The target was large ribosomal subunit protein uL18 from Aeropyrum pernix.

Target sequence: MGRGPRYRVPLRRRREGKTNYYRRFRLVKSGKPRMAVRISNEYLWVQFLEARIEGDRVIAAAHSRELIKKFGWKGDGNNTCAAYLTGYLAGLRALEKGVREAVLDVGLHKPVKGSRVFAALKGALDAGVEIPHSEEILPGDERVRCEHIAQWAEALKEENAELYQRQFSRYLDRGLNPEELPGHVEEVKKAIEEAYKHVAEETAAEGEEVEVKA

Starting minibinder sequence: KFSEEEKEEIREEIIEDAEIAIEMLSPIMEVIIDMIEGGDDPEEILETIEIFYEPARGYIRQLESYADLLQQ

The predicted pose of the binder on its target:
Amino acid sequence: MGRGPRYRVPLRRRREGKTNYYRRFRLVKSGKPRMAVRISNEYLWVQFLEARIEGDRVIAAAHSRELIKKFGWKGDGNNTCAAYLTGYLAGLRALEKGVREAVLDVGLHKPVKGSRVFAALKGALDAGVEIPHSEEILPGDERVRCEHIAQWAEALKEENAELYQRQFSRYLDRGLNPEELPGHVEEVKKAIEEAYKHVAEETAAEGEEVEVKA
Amino acid sequence: KFSEEEKEEIREEIIEDAEIAIEMLSPIMEVIIDMIEGGDDPEEILETIEIFYEPARGYIRQLESYADLLQQ
Repeated sequence: MGRGPRYRVPLRRRREGKTNYYRRFRLVKSGKPRMAVRISNEYLWVQFLEARIEGDRVIAAAHSRELIKKFGWKGDGNNTCAAYLTGYLAGLRALEKGVREAVLDVGLHKPVKGSRVFAALKGALDAGVEIPHSEEILPGDERVRCEHIAQWAEALKEENAELYQRQFSRYLDRGLNPEELPGHVEEVKKAIEEAYKHVAEETAAEGEEVEVKA
Repeated sequence: KFSEEEKEEIREEIIEDAEIAIEMLSPIMEVIIDMIEGGDDPEEILETIEIFYEPARGYIRQLESYADLLQQ
């Protein structure tokens, strides 16, 4: 008594017409993989999904707790910087699996301009995954690298030391000076890049001038 | 419906799909284990299990579909 393919509806029967399964393994129901972003109360998660007749298949993913545990991230797990770094990590993993192109899956509600979803998109783009987008929706480099926060912190440190201590107490308690955030983001990004050095080298070789500057 | 050669190709895809599932599920397990070992809030651990559960079900459904093809 088994789950015979004949008892399964048309989705299972679609495979009966396939004569070359090793090539069809790459054939998908609707073309390019999708990039999806999920945000929890403390973390966020980026997936690259391949549509198949039996349902979606996750090809690559990253969770922002990996930034903290594996890459030394001292920030929150679900802010804009974490979204960028998690998207970067997921993008490198996607490239490692042969995903060169994807489309952003925004679901039922479109994210606001410059949101954490678009920060994760920017990370995947910087990893080298080609994803159609309007440039205006991306957060600026200042936001994804925390340069805006660092510039504000540096100005505040000079002008109002009392407010500086109050606004950035959480960063300081973790042993991170907020004016050094861009350097910290860069450190974590480099740690990710080092762990995926083989992917970064392949991506640079394939689209060296374009992908490095994009 | 499927020749023995075609069935062998399907078995190869099952093995590859299972290897991919292990690669995808291992990071999920590592995160969950790390949260448990770190004493994270049980509600966050449960949310993380629920968030990752969809990939696990997706891979299980894919493997089931391939196994059903071998019965033809």

All structures and binding outcomes described here were computed, and none was measured.

The first round combined Pro55Thr, Gly58Ser and Ser65Phe in helix 2 of the starting binder, whose placement on the target was too uncertain to assign contacts. Predicted binding improved, and the variant became the running best. Thr55 grazed target Gln47 and Val58, Ser58 hydrogen-bonded to the backbone of target Asp56, and Phe65 lay against target Phe25. Replacing proline and glycine may have steadied the helix, although no substitution could be credited individually.

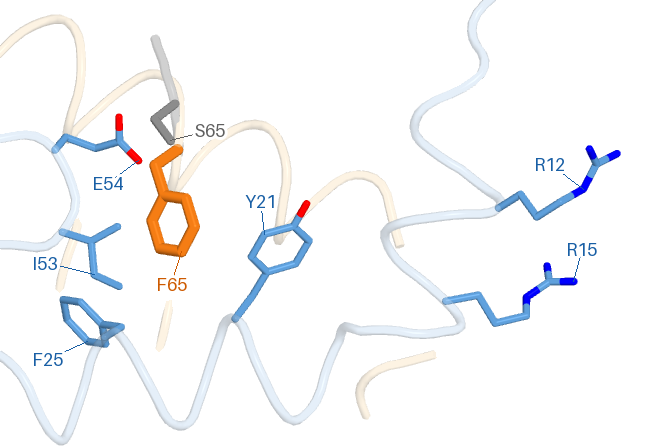
Ser65Phe near target Tyr21, Phe25, Ile53 and Glu54, with the old side chain gray, the new one orange and target residues blue. Dashes in these pictures mark polar contacts in a single prediction; the text counts only contacts that most of the models share.

Round two tested Gln71Met in helix 2, where the glutamine had no stable target contact. The substitution was predicted to be neutral for binding and was not kept. Methionine also found no lasting partner, which probably explained the result.

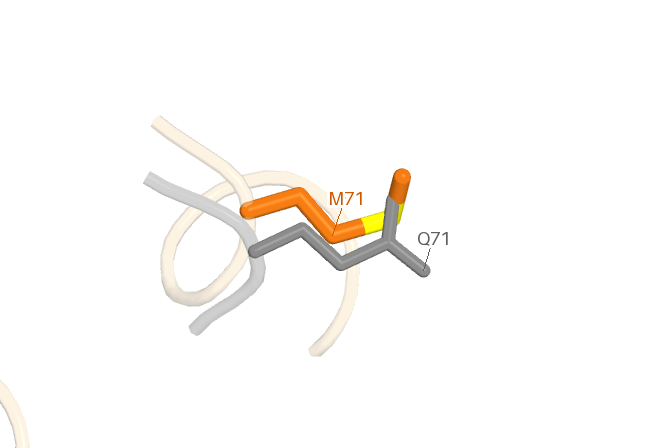
Gln71Met, with no target residue close enough to show.

In round three, Tyr66Asp replaced a helix 2 tyrosine that hydrogen-bonded to target Arg52. The computed verdict was essentially no change, so the running best stood. In a shifted pose, aspartate formed a hydrogen bond with target Tyr22 and a salt bridge with target Arg26, apparently an even exchange of polar contacts.

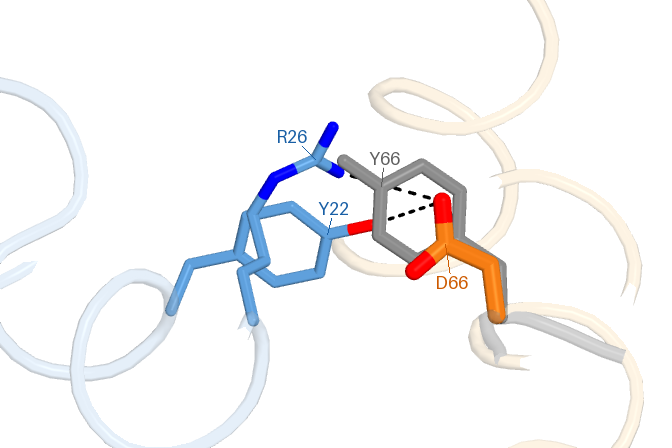
Tyr66Asp with target Tyr22 and Arg26.

Round four introduced Met24Ile in helix 1, where methionine rested against target Val58, Ile59 and Ala60. Predicted binding was greatly improved, and the substitution was carried forward. The binder shifted, with isoleucine contacting target Val58 and Ile59. A more rigid, branched side chain may have suited this hydrophobic strand, though the contacts alone did not explain so large a gain.

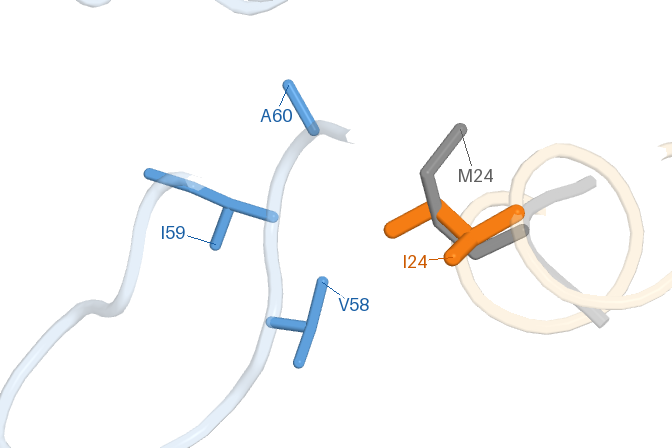
Met24Ile with target Val58, Ile59 and Ala60.

In round five, Asp17Leu replaced a helix 1 aspartate that formed salt bridges with target Arg52 and Arg57. It was predicted to be probably detrimental and was set aside. Leucine leaned against target Arg57, and in the altered pose binder Asp34 and Thr55 lost contacts. The new nonpolar contact may not have offset this rearrangement.

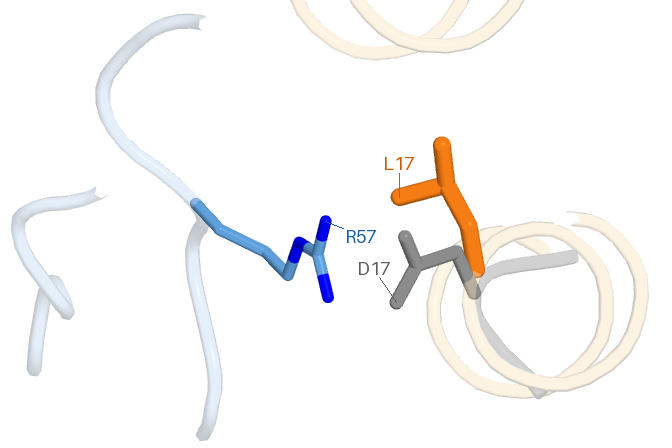
Asp17Leu with target Arg57.

Round six combined Phe2Val in the N-terminal loop, Glu8Ser in helix 1 and Phe65Val. Phe2 had contacted target Phe25, Glu8 had no consistent partner, and Phe65 by then lay against target Leu27 and Glu54. The modelled verdict was little change, and none was kept. As the pose moved, Val2 only brushed target Tyr21 and Ser8 remained free, while Val65 met target Tyr7, Val9, Phe25 and Glu54. Neither aromatic ring appeared indispensable.

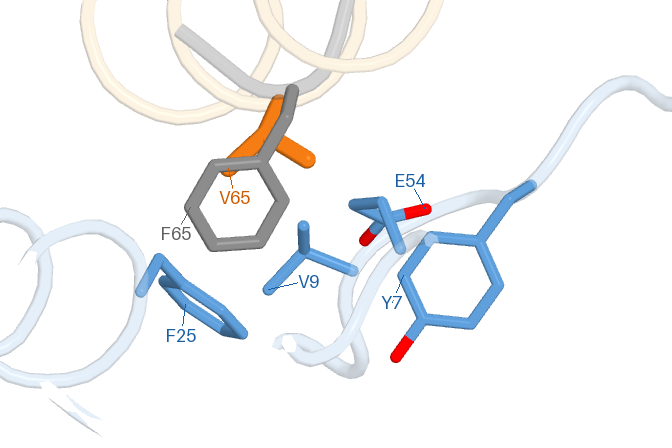
Phe65Val with target Tyr7, Val9, Phe25 and Glu54.

Round seven tried Phe65Tyr on the same ring beside target Leu27 and Glu54. Predicted binding was about unchanged, and phenylalanine stayed. Tyrosine kept both partners, suggesting that its hydroxyl was tolerated but added little.

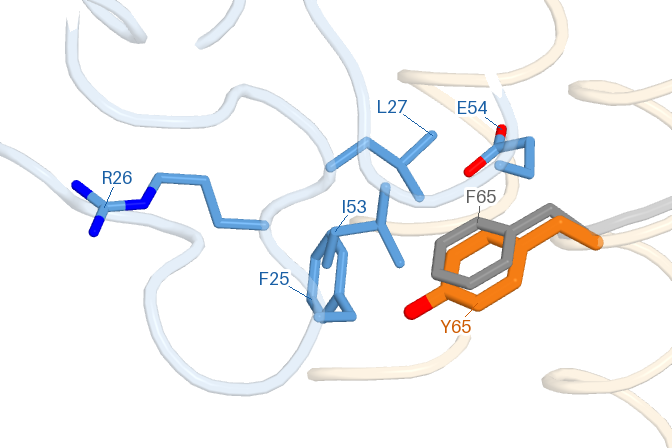
Phe65Tyr with target Phe25, Leu27 and Glu54.

In round eight, Glu9Val altered a helix 1 residue lying against target Phe25. The substitution was predicted to be detrimental and was dropped. Valine retained that contact and reached target Arg13, so the contacts offered no clear explanation. Its lower helix propensity, or the placement of a hydrophobic group near a basic surface, may have contributed.

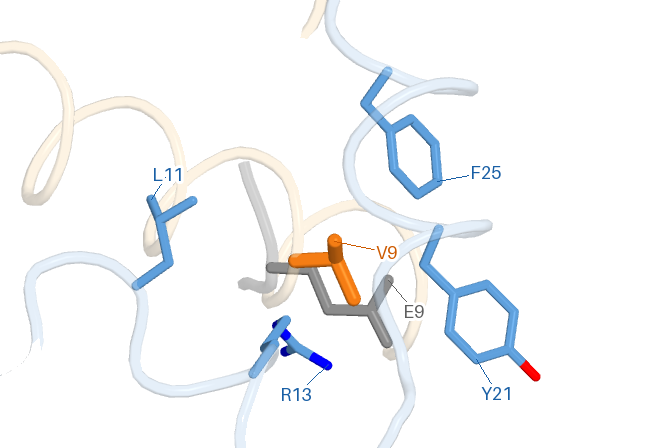
Glu9Val with target Leu11, Arg13, Tyr21 and Phe25.

Round nine placed Gln62Trp in helix 2, where glutamine contacted target Arg52. The computed verdict was no appreciable change, leaving the running best in place. Tryptophan spread across target Arg26, Arg52 and Glu54 in a shifted pose, but these charged residues perhaps offered little reward for a large aromatic ring.

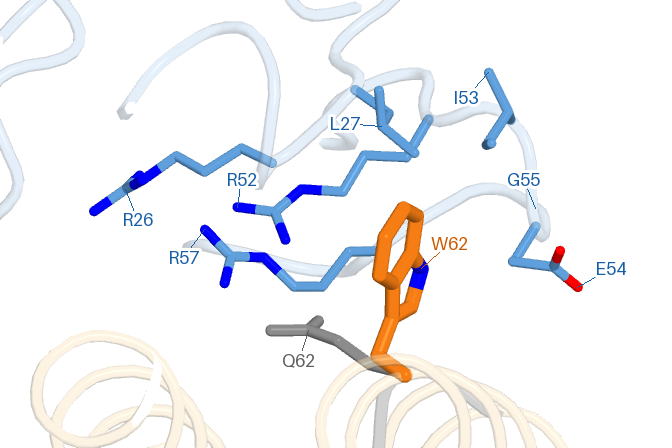
Gln62Trp with target Arg26, Arg52 and Glu54.

Round ten tested Glu44Asn in helix 2. The glutamate hydrogen-bonded to target Ser40 and the backbone of target Asn41 and Glu42, while resting against Glu42 and Tyr43 of the same loop. Predicted binding was probably impaired, and glutamate was retained. The pose shifted, leaving asparagine with a hydrogen bond to target Glu42 and contact with target Tyr43. The shorter, neutral side chain presumably could not sustain the whole network.

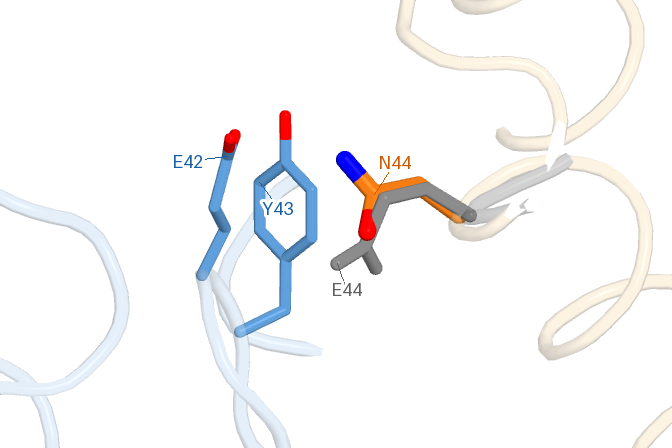
Glu44Asn with target Glu42 and Tyr43.

In round eleven, Pro27Leu replaced a helix 1 proline that only grazed target Glu66 and Lys70. It was predicted to be highly beneficial and entered the running best. The binder repositioned, with leucine settling against target Trp45 and Glu66. Leucine plausibly both covered the aromatic surface and restored a helical backbone hydrogen bond that proline could not donate.

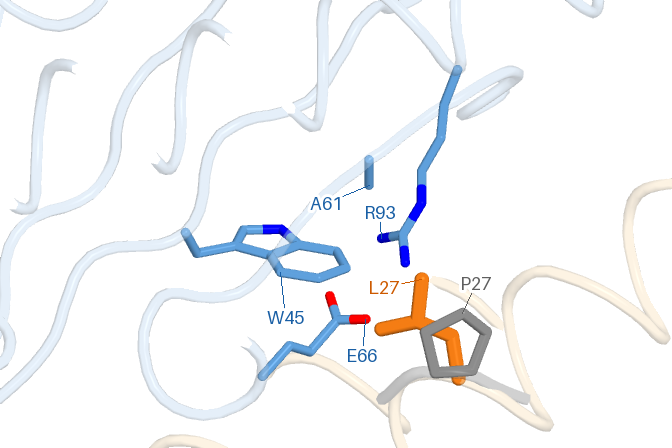
Pro27Leu with target Trp45, Ala61, Glu66 and Arg93.

Round twelve introduced Lys1His at the binder's N-terminus, which had scarcely reached target Lys18. The modelled verdict was no real change, and lysine remained. Histidine contacted target Val9 and Arg14 and made backbone hydrogen bonds with target Arg14 and Lys18. Such contacts may have counted for little at a mobile chain end.

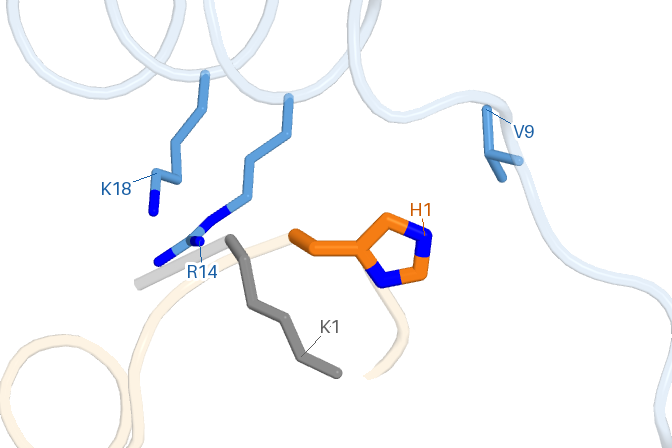
Lys1His with target Val9, Arg14 and Lys18.

In round thirteen, Gly38Asp added a side chain where helix 1 lightly touched target Arg65. Predicted binding was slightly impaired, so glycine was kept. Aspartate formed salt bridges with target Arg65 and Lys69, but binder Asp34 lost its hold on that arginine, suggesting that the neighboring aspartates competed.

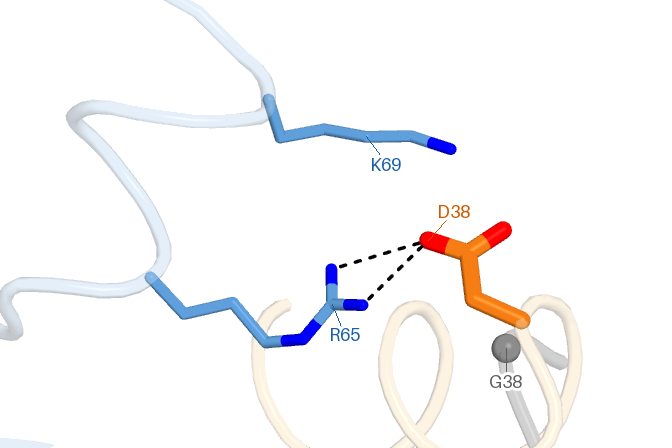
Gly38Asp with target Arg65 and Lys69.

Round fourteen combined Glu47Phe, Ser58Gly and Gln62Asn in helix 2. Glu47 had brushed target Arg38 and Ser40, Ser58 had bonded to the target Asp56 backbone, and Gln62 had contacted target Arg52 and hydrogen-bonded to the target Ile53 backbone. The set was predicted to be neutral and was not adopted. Phe47 sat more closely against the same partners, Gly58 lost the hydrogen bond, and Asn62 bonded to the backbone of target Glu54 and Gly55. Gains and losses may have cancelled.

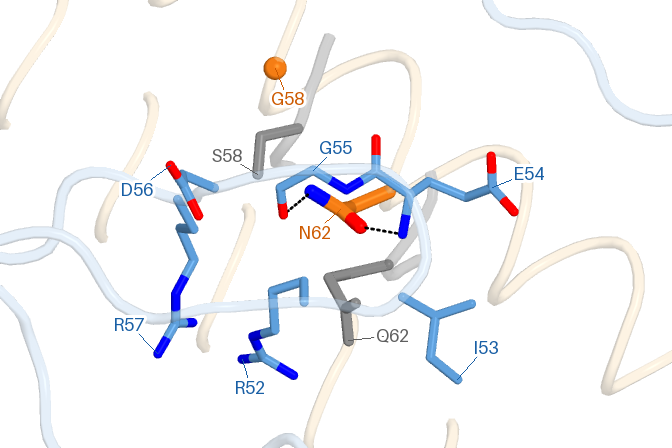
Gln62Asn and Ser58Gly with the target segment from Arg52 to Arg57.

Round fifteen brought together Glu9Gln, Arg61Lys and Gln71Glu. Glu9 by then formed a salt bridge with target Arg26, while in helix 2 Arg61 contacted target Glu54 and Gln71 grazed target Arg14. The computed verdict was little change, and the running best stood. Gln9 had no stable partner, Lys61 preserved the arginine's contact, and Glu71 paired with target Arg3, possibly offsetting the lost salt bridge.

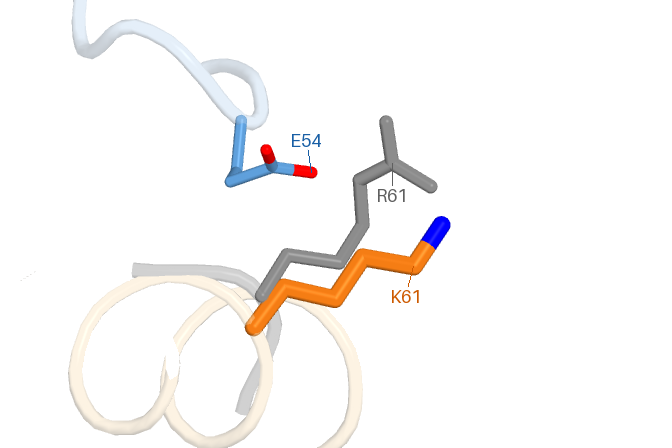
Arg61Lys with target Glu54.

In round sixteen, Asp68Glu lengthened a helix 2 side chain with no persistent target contact. Predicted binding was impaired, and the variant was discarded. Glutamate only skimmed target Tyr21. Elsewhere, binder Leu27 lost target Trp45 and binder Asp17 lost target Arg52, so the cost may have been indirect.

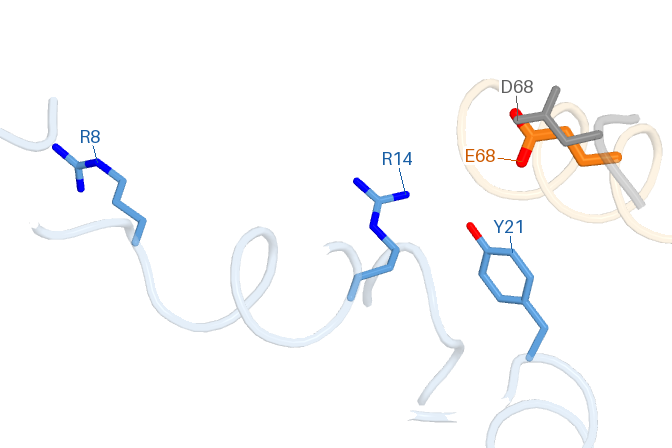
Asp68Glu with target Arg8, Arg14 and Tyr21.

Round seventeen tested Asp17Ile, where aspartate still paired with target Arg52 and Arg57 and lay against the latter. The substitution was predicted to be beneficial and was kept. Isoleucine stayed against target Arg57, which gained a salt bridge from binder Glu13 and a hydrogen bond from binder Gln62, so neighbors seemed to take over the polar role. Since leucine had touched the same arginine and probably fared worse, hydrophobicity alone was an insufficient explanation. Side-chain shape or the intervening Pro27Leu may have made the difference.

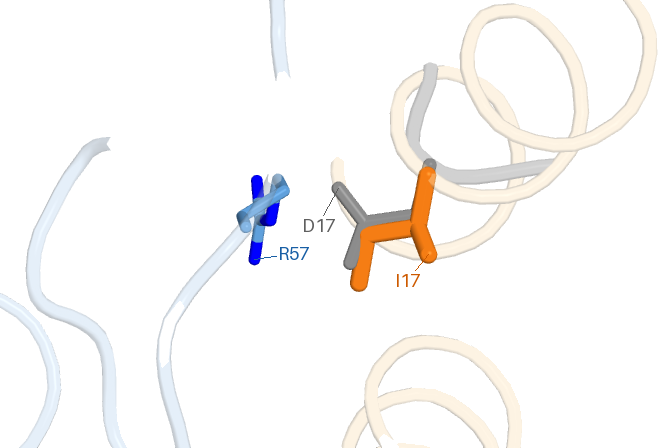
Asp17Ile with target Arg57.

The best design overall carried Asp17Ile, Met24Ile, Pro27Leu, Pro55Thr, Gly58Ser and Ser65Phe. It had a confidently modelled interface and was predicted to bind far better than the start.

Final sequence: KFSEEEKEEIREEIIEIAEIAIEILSLIMEVIIDMIEGGDDPEEILETIEIFYETARSYIRQLEFYADLLQQ

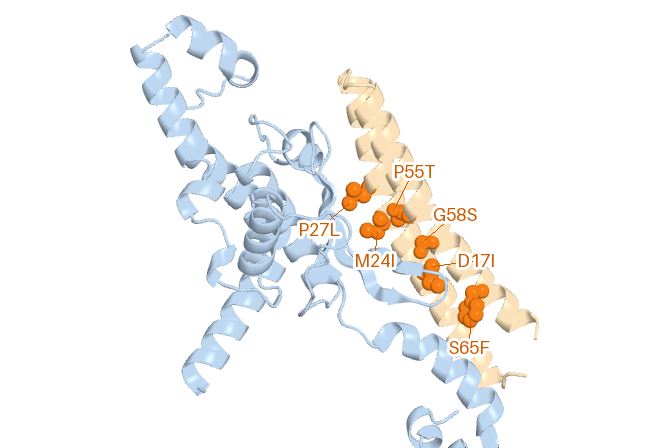
The final complex, with the target pale blue, the binder pale orange and side chains that differ from the start as orange spheres.

Overall, the predictions favored aliphatic side chains on helix 1 facing the target's strands. The strongest evidence concerned binder Ile24, finally against target Val58 and Ala60, and binder Leu27, against target Trp45 and Glu66, followed by binder Ile17 against target Arg57. Binder Ile20, Ile28 and Ile51 extended this surface but were never varied. On helix 2, Thr55, Ser58 and Phe65 were favored as a group, although position 65 also tolerated tyrosine and, in combination, valine.

Around this core, the models placed binder acids against target bases, including Glu13 with Arg52 and Arg57, Glu30 with Lys70, and Glu54 with Arg38. They probably also preferred the reach of glutamate at binder position 44 for the target loop from Ser40 to Tyr43. In the binder, the predictions argued against proline at position 27, valine at 9, glutamate at 68, probably leucine at 17 and, mildly, aspartate at 38. Extra contacts at the chain ends or added bulk at position 62 brought no predicted benefit.